The binder covers a mostly helical surface of the transcriptional repressor NrdR 3, where hydrophobic and aromatic side chains lie among lysines, arginines and a few acidic residues. It meets this surface with two helices, its strands and loops, and a short C-terminal tail.

Target sequence: MRCPFCGHDDTQVKDSRPTEDNSAIRRRRSCPECGSRFTTFERVQIRDLVVIKKDGGRSPFDRDKVLKSLRIALRKRPVDDEQIERIVNGIHRRLESMGENEVPSKFIGELVMEVLMDLDKVAYVRYASVYRNFREAKDFEDFLGKMVVPRLD

Starting binder: GITEEDFMRMMEISQRVIADYRRQGGEFVIGYYEDPEDEIVKIMRLDGKLYKVTVSKDGVIVEPMDSSEEALERYKERVQEKIKRLIKQILNF

Backbone model:
């Protein structure tokens, strides 16, 4: 490790001990070139899931944002908070199991759409009307057709 | 809230309304789900006139609209502004 005082690249570890909470390794170092002493901490860093937004922006995945989205879509529906929490955990697990470190926000939206379609048709239409941004008569009509066509055949 | 049975009936009525207007030479302009009221709202054009069709569990209400292109554009802008607010609430992940 480089000395922060003189820039010498080969500083020596003189002592290594876990921190009191065992969350890091504290190392005492000395520089053989200038004689300076300093302390470093080695901590675990786990890379988090990153969401790539429509505009190209990037942010950490935040399960509470998905939770809030579902609560808004499921308001006044017979789905309690514990069930919504389980759904969010399920979506989070699906995203983690894909092995990708980055996921498009569009893909998260599609997962939410899948869940709502099976869970509650009113919530599904609420979400889909915003997510699809129905601007053309054909888009809205096609969406309604998928939901209303009876399975009589 | 409404039941899923009520909702499915509303959806069927809504499709029938579009079909009825089209049979008369009309067209579907725009539609959306009105969230607090649980209503399906559609703007239909027939013979150069605009109609706001509201479908709820309680029935269908048809209201004539100002048929000018300026009025239609103002209405579309209000709908888009409402959708933008919902996007901030629902798609923020």
């Amino acid at each position: 490790m480089r000395c922060p005082f003189c820039g010498h690249d080969d500083t020596q570890v003189k002592d290594s001990r876990p921190t009191e909470d065992n969350s890091a390794i504290r190392r005492r170092r000395s520089c053989p070139e200038c004689g300076s002493r300093f302390t470093t901490f080695e901590r675990v860093q786990i890379r988090d899931l990153v969401v790539i937004k429509k505009d190209g922006g990037r942010s950490p995945f935040d399960r509470d944002k998905v939770l809030k989205s579902l609560r808004i879509a499921l308001r006044k529906r017979p789905v309690d908070d514990e069930q919504i929490e389980r759904i969010v955990n399920g979506i989070h697990r699906r995203l983690e199991s894909m092995g990708e470190n980055e996921v498009p926000s569009k893909f998260i939206g599609e997962l939410v759409m899948e869940v709502l379609m099976d869970l509650d048709k009113v919530a599904y239409v609420r979400y889909a009307s915003v997510y699809r941004n129905f601007r053309e008569a054909k888009d809205f009509e096609d969406f309604l057709g998928k939901m209303v066509v009876p399975r009589l055949d | 809230g409404i039941t899923e049975e009520d909702f499915m009936r509303m959806m069927e009525i809504s499709q029938r309304v579009i079909a009825d207007y089209r049979r008369q030479g009309g067209e579907f302009v725009i539609g959306y789900y009105e969230d607090p009221e649980d209503e399906i709202v559609k703007i239909m054009r027939l013979d150069g006139k605009l109609y706001k069709v509201t479908v709820s569990k309680d029935g269908v209400i048809v209201e004539p609209m100002d048929s000018s292109e300026e009025a239609l554009e103002r209405y579309k802008e209000r709908v888009q502004e409402k959708i933008k607010r919902l996007i901030k609430q629902i798609l923020n992940f």

Nothing here was assayed; every structure and every effect on binding is a model's prediction. Each variant is made from the working design, the best so far, and compared with it. Mutations always refer to the binder.

## Variant 1: N92I

N92, in the binder's tail, rests against target K65. With N92I, predicted binding goes down, and the starting binder remains the working design. The variant has no reliable modelled placement, so contacts cannot explain the loss.

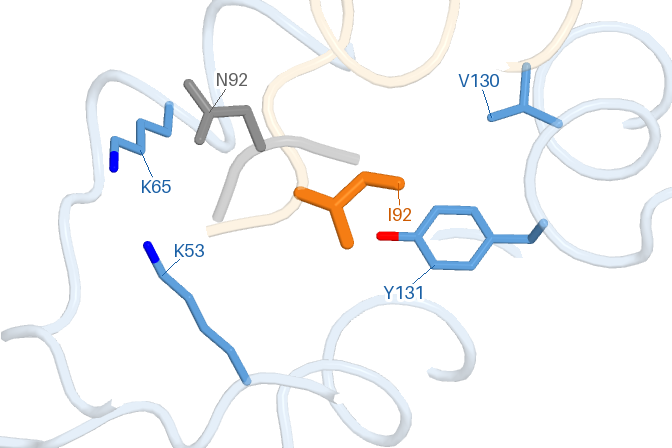
N92I, with the old side chain in gray, the new one in orange, and target K53, K65, V130 and Y131 in blue. Here and below, any dashes link polar atoms that lie close in one sampled model; the text goes by what most predictions agree on, which may be fewer bonds.

## Variant 2: F7Y

F7Y adds a hydroxyl to a first-helix ring that lies against target K121, V122 and V125. The predicted effect is unfavorable, and F7 stays. No dependable bound structure emerges, but a hydroxyl may be costly to bury beside two valines.

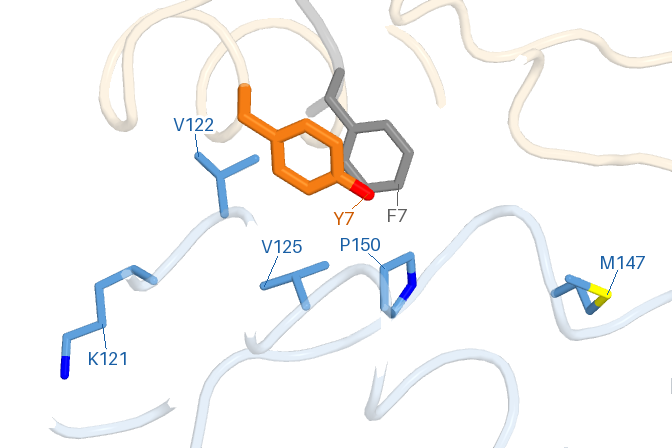
F7Y beside target K121, V122, V125 and M147.

## Variant 3: F93V

The binder's last residue, F93, contacts target V66, S105, I108 and G109. After F93V, predicted affinity stands below that of the working design, which is kept. The new contacts are uncertain, though valine is plausibly too short to fill the ring's space.

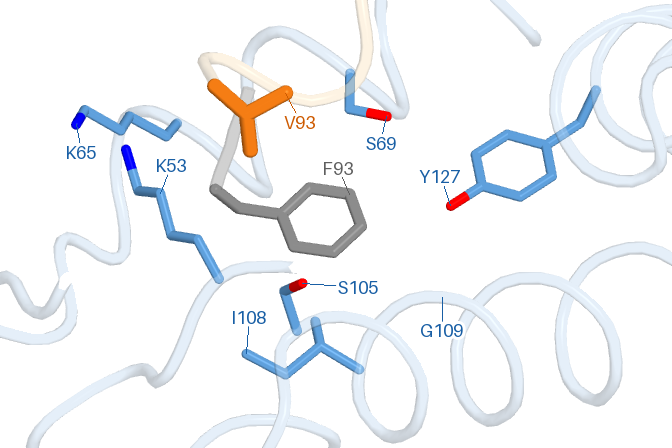
F93V overlaid on the earlier design's pose, near target S69, S105, I108 and G109.

## Variant 4: G1E

At the binder's other end, G1 only grazes target K76. In silico, G1E looks like a wash and is not kept. The glutamate lies against K76 without forming a salt bridge, which may be why the opposite charge adds little.

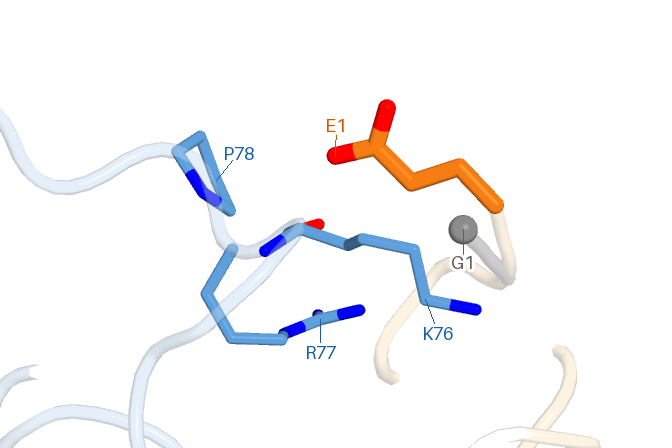
G1E with target K76, R77 and P78.

## Variant 5: D35V

D35V removes a loop charge that forms salt bridges with target R75 and R126. Predicted binding rises sharply, and the mutation enters the working design.

V35 loses both bridges but still lies against R126, while binder M8 gains contact with target V148. A carboxylate must shed water to enter an interface, and these bridges may not have repaid that cost. Valine can instead cover the hydrocarbon part of an arginine.

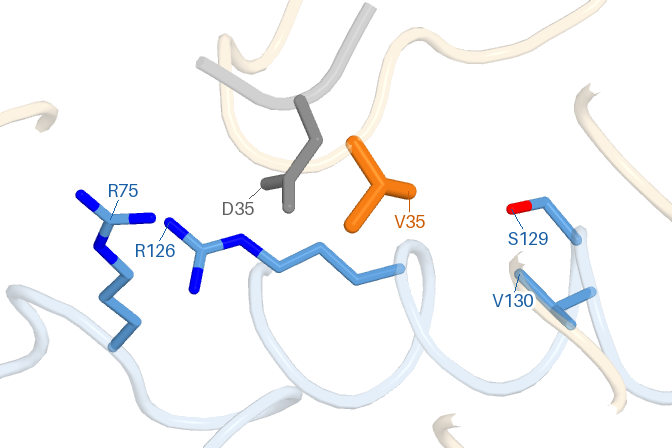
D35V with target R75, R126, S129 and V130.

## Variant 6: F93H

F93 now sits against target V66, I108, G109 and V112. The computed effect of F93H is strongly unfavorable, so F93 stays. The variant cannot be placed with confidence, but histidine's smaller, polar ring probably suits this nonpolar patch poorly.

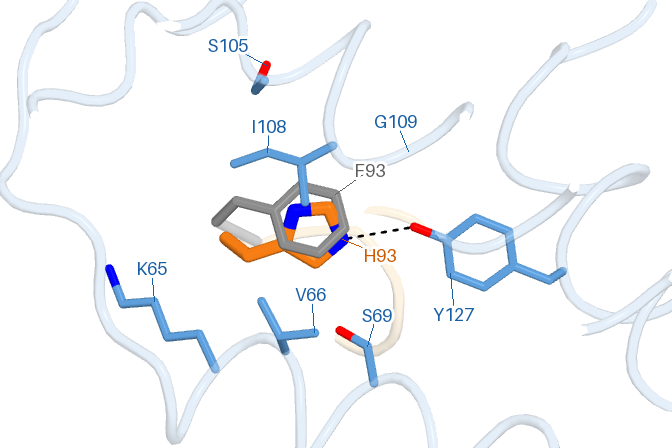
F93H among target V66, S69, I108 and G109.

## Variant 7: Q15L

Q15, on the binder's first helix, hydrogen-bonds to the backbone of target E141. After Q15L, predicted affinity stands above that of the working design, and the mutation is carried forward.

Leucine meets target L144 and V148, suggesting that nonpolar contact is worth more here than the hydrogen bond. Other shifts may contribute: binder Q80 gains a hydrogen bond to target N133, while binder I90 loses contact with target V130.

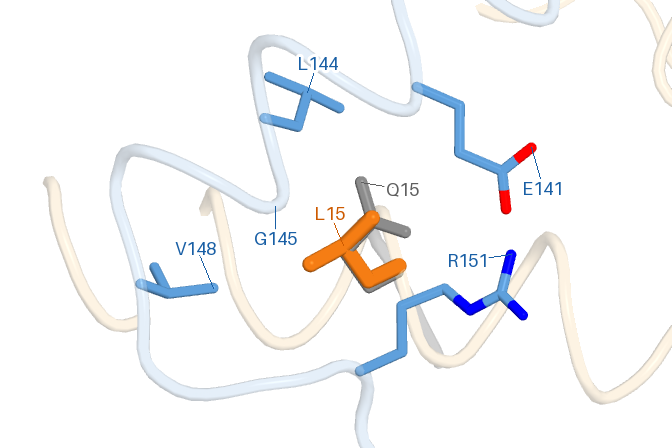
Q15L with target E141, L144, G145 and V148.

## Variant 8: V29Y and D38E

V29Y enlarges a first-strand residue that skims target A137, and D38E lengthens a second-strand residue salt-bridged to target R126. In silico, the pair looks like a major downgrade and is dropped. There is no trustworthy bound structure, and neither mutation can be blamed alone.

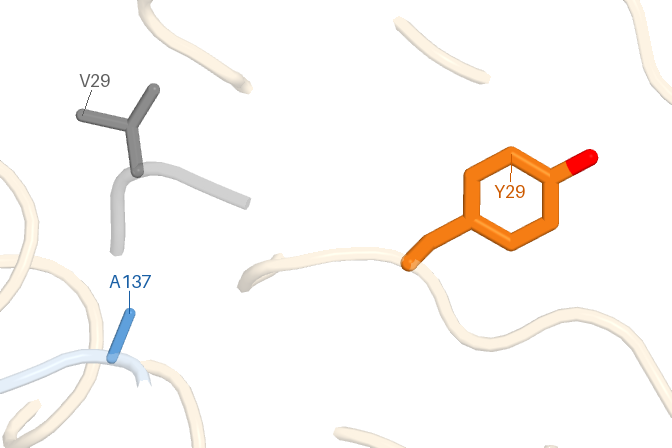
V29Y overlaid on the earlier design's pose, beside target A137.

## Variant 9: F93T

F93T puts a small polar residue where the ring meets target V66, I108, G109 and V112. Predicted binding falls steeply, and the variant is set aside. Threonine keeps no consistent contact with the target. The vacated patch likely outweighs a new contact between binder F28 and target F140.

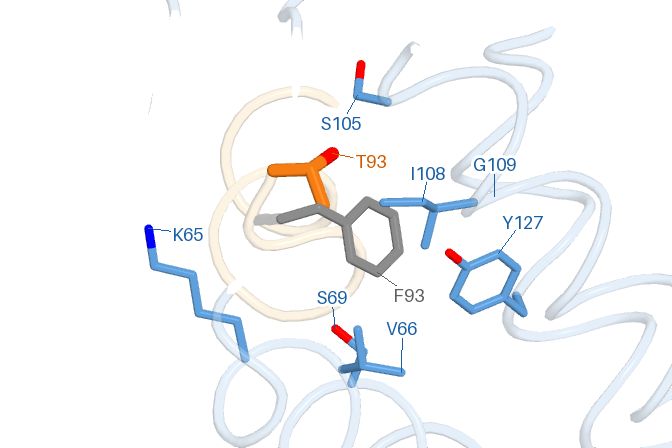
F93T with target V66, S105, I108 and G109.

## Variant 10: I40M

I40, on the binder's second strand, touches target F140 and L144. The modelled effect of I40M is strongly unfavorable, so isoleucine stays.

Methionine keeps only L144, and contacts shift elsewhere. Binder F28 trades target E141 for F140, and binder I90 regains target V130, but binder F7 and Q80 lose target K121 and N133, respectively. The branched isoleucine may help seat the wider interface.

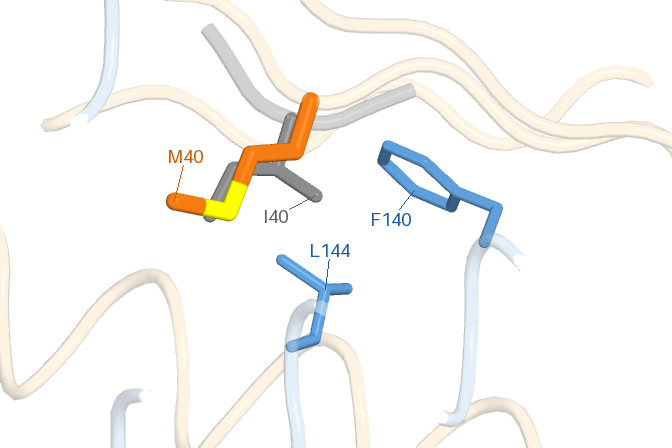
I40M beside target F140 and L144.

## Variant 11: F93M

F93M swaps the ring lying against target V66, I108, G109 and V112 for a flexible hydrophobic chain. Predicted affinity stands far below that of the working design, which keeps F93. Methionine merely brushes target S105. Together with the valine, histidine and threonine variants, this suggests that the site needs phenylalanine's size and flat shape as well as its hydrophobicity.

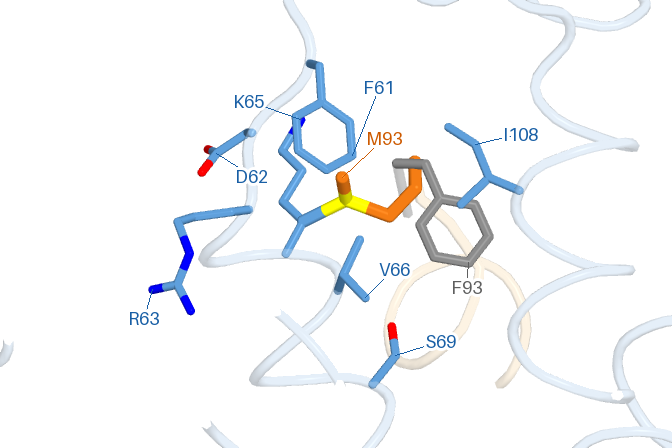
F93M near target K65, V66, S69 and I108.

## Variant 12: I30Y and I90M

I30Y changes a first-strand residue that grazes target A137. I90M changes a second-helix residue that contacts target I72 and Y127 and hydrogen-bonds through its backbone to target S69. In silico, the pair looks like an upgrade, and both join the working design.

M90 keeps those interactions and adds target A73 and V130, while binder F93 gains target S69. Y30 only skims target F134, R135 and A137. Methionine's longer reach is a plausible explanation, but neither mutation is tested alone.

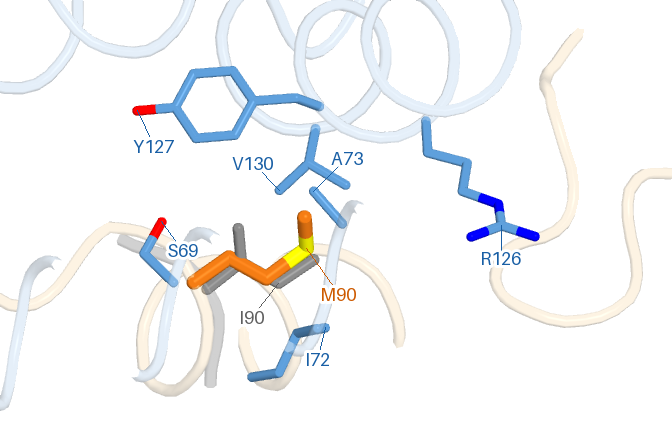
I90M among target S69, I72, A73, Y127 and V130.

## Variant 13: F7L and Q89I

F7L shrinks the side chain against target K121, V122 and V125, while Q89I replaces a second-helix residue in light contact with target K68 and I72. Predicted binding hardly moves, and neither is kept.

L7 holds both valines but loses K121, I89 settles against I72, and binder M11 gains target V125. Both mutations may be neutral, or their effects may cancel.

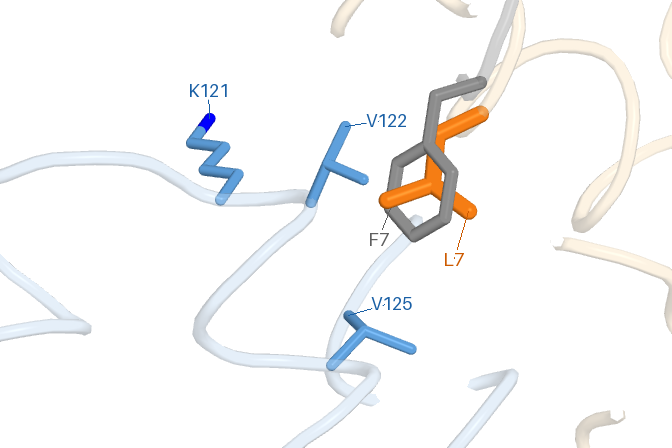
F7L with target K121, V122 and V125.

## Variant 14: Y32K and D38E

Y32K puts a charge on the first strand, where tyrosine brushes target F140, and D38E again alters the partner of target R126. The predicted effect is strongly unfavorable, and both are discarded.

No reliable placement emerges. D38E appears in two steep losses, hinting that the salt bridge depends on side-chain length, although its companion mutations could be responsible.

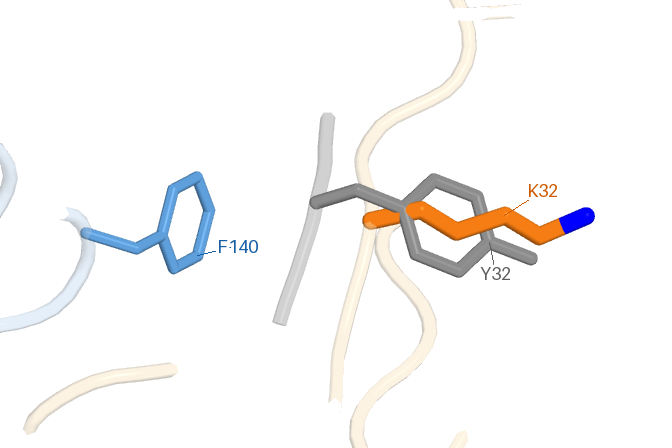
Y32K overlaid on the earlier design's pose, beside target F140.

## Variant 15: Q89D

Q89D introduces an acid where glutamine skims target K68 and I72. Predicted affinity stands about level with that of the working design, so Q89 stays. Aspartate touches the same residues just as lightly, consistent with a tolerant position at the rim of the interface.

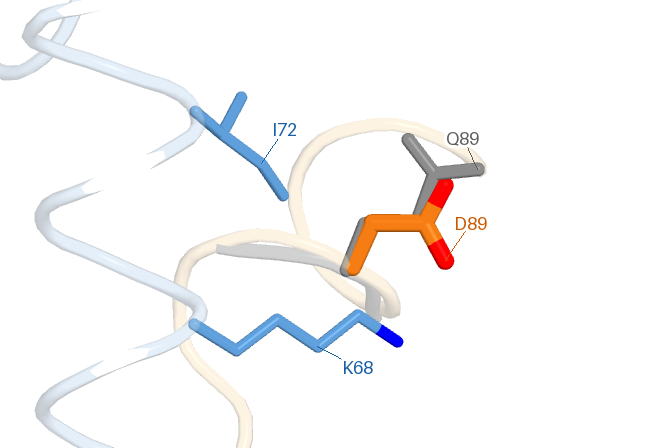
Q89D near target K68 and I72.

## Variant 16: Y33F

Y33F removes the hydroxyl from a first-strand ring that contacts target V125, R126 and S129. In silico, it looks like an even trade, and Y33 is retained.

F33 loses R126 and adds target F140, F143 and L144. Binder M11 gains target V125, while binder F7 loses target K121. The hydroxyl seems dispensable, and a longer list of contacts need not improve a design.

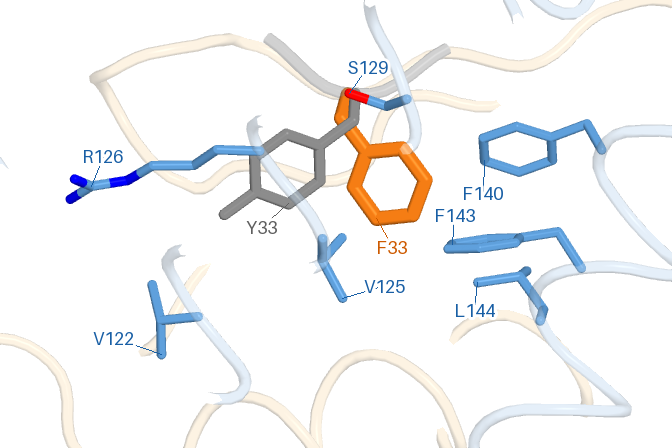
Y33F among target V125, R126, S129, F140, F143 and L144.

## The resulting design

The best design overall carries Q15L, I30Y, D35V and I90M. It is predicted to bind far better than the starting binder, with a confidently modelled interface.

Final binder: GITEEDFMRMMEISLRVIADYRRQGGEFVYGYYEVPEDEIVKIMRLDGKLYKVTVSKDGVIVEPMDSSEEALERYKERVQEKIKRLIKQMLNF

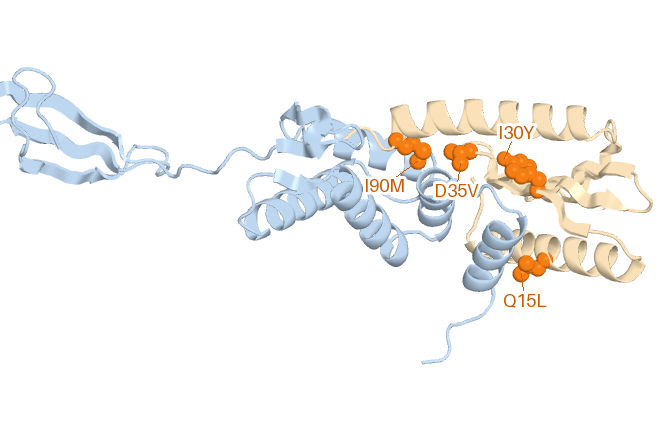
The final complex, with the target in pale blue, the binder in pale orange, and side chains that differ from the start as orange spheres.

## What this target wants

The predictions favor well-fitted nonpolar side chains in two regions. In one, binder F93 covers target V66, I108, G109 and V112, while binder L86, M90 and L91 gather around target V130. Methionine at 90 is supported only together with Y30. In the other, binder F7 meets target V122 and V125, and binder M11, L15 and I40 converge on target L144. Nearby, position 33 accepts either tyrosine or phenylalanine.

Beside target R126, the predictions prefer valine to aspartate at binder position 35, despite the lost salt bridges. The bridges from binder D38 to target R126 and from binder R22 to target E141 remain, though neither is tested alone. Binder positions 1 and 89 appear tolerant.

The predictions argue against replacing F93 with a smaller, polar or flexible residue, and against methionine at 40, tyrosine at 7 or isoleucine at 92. They also disfavor D38E paired with either V29Y or Y32K.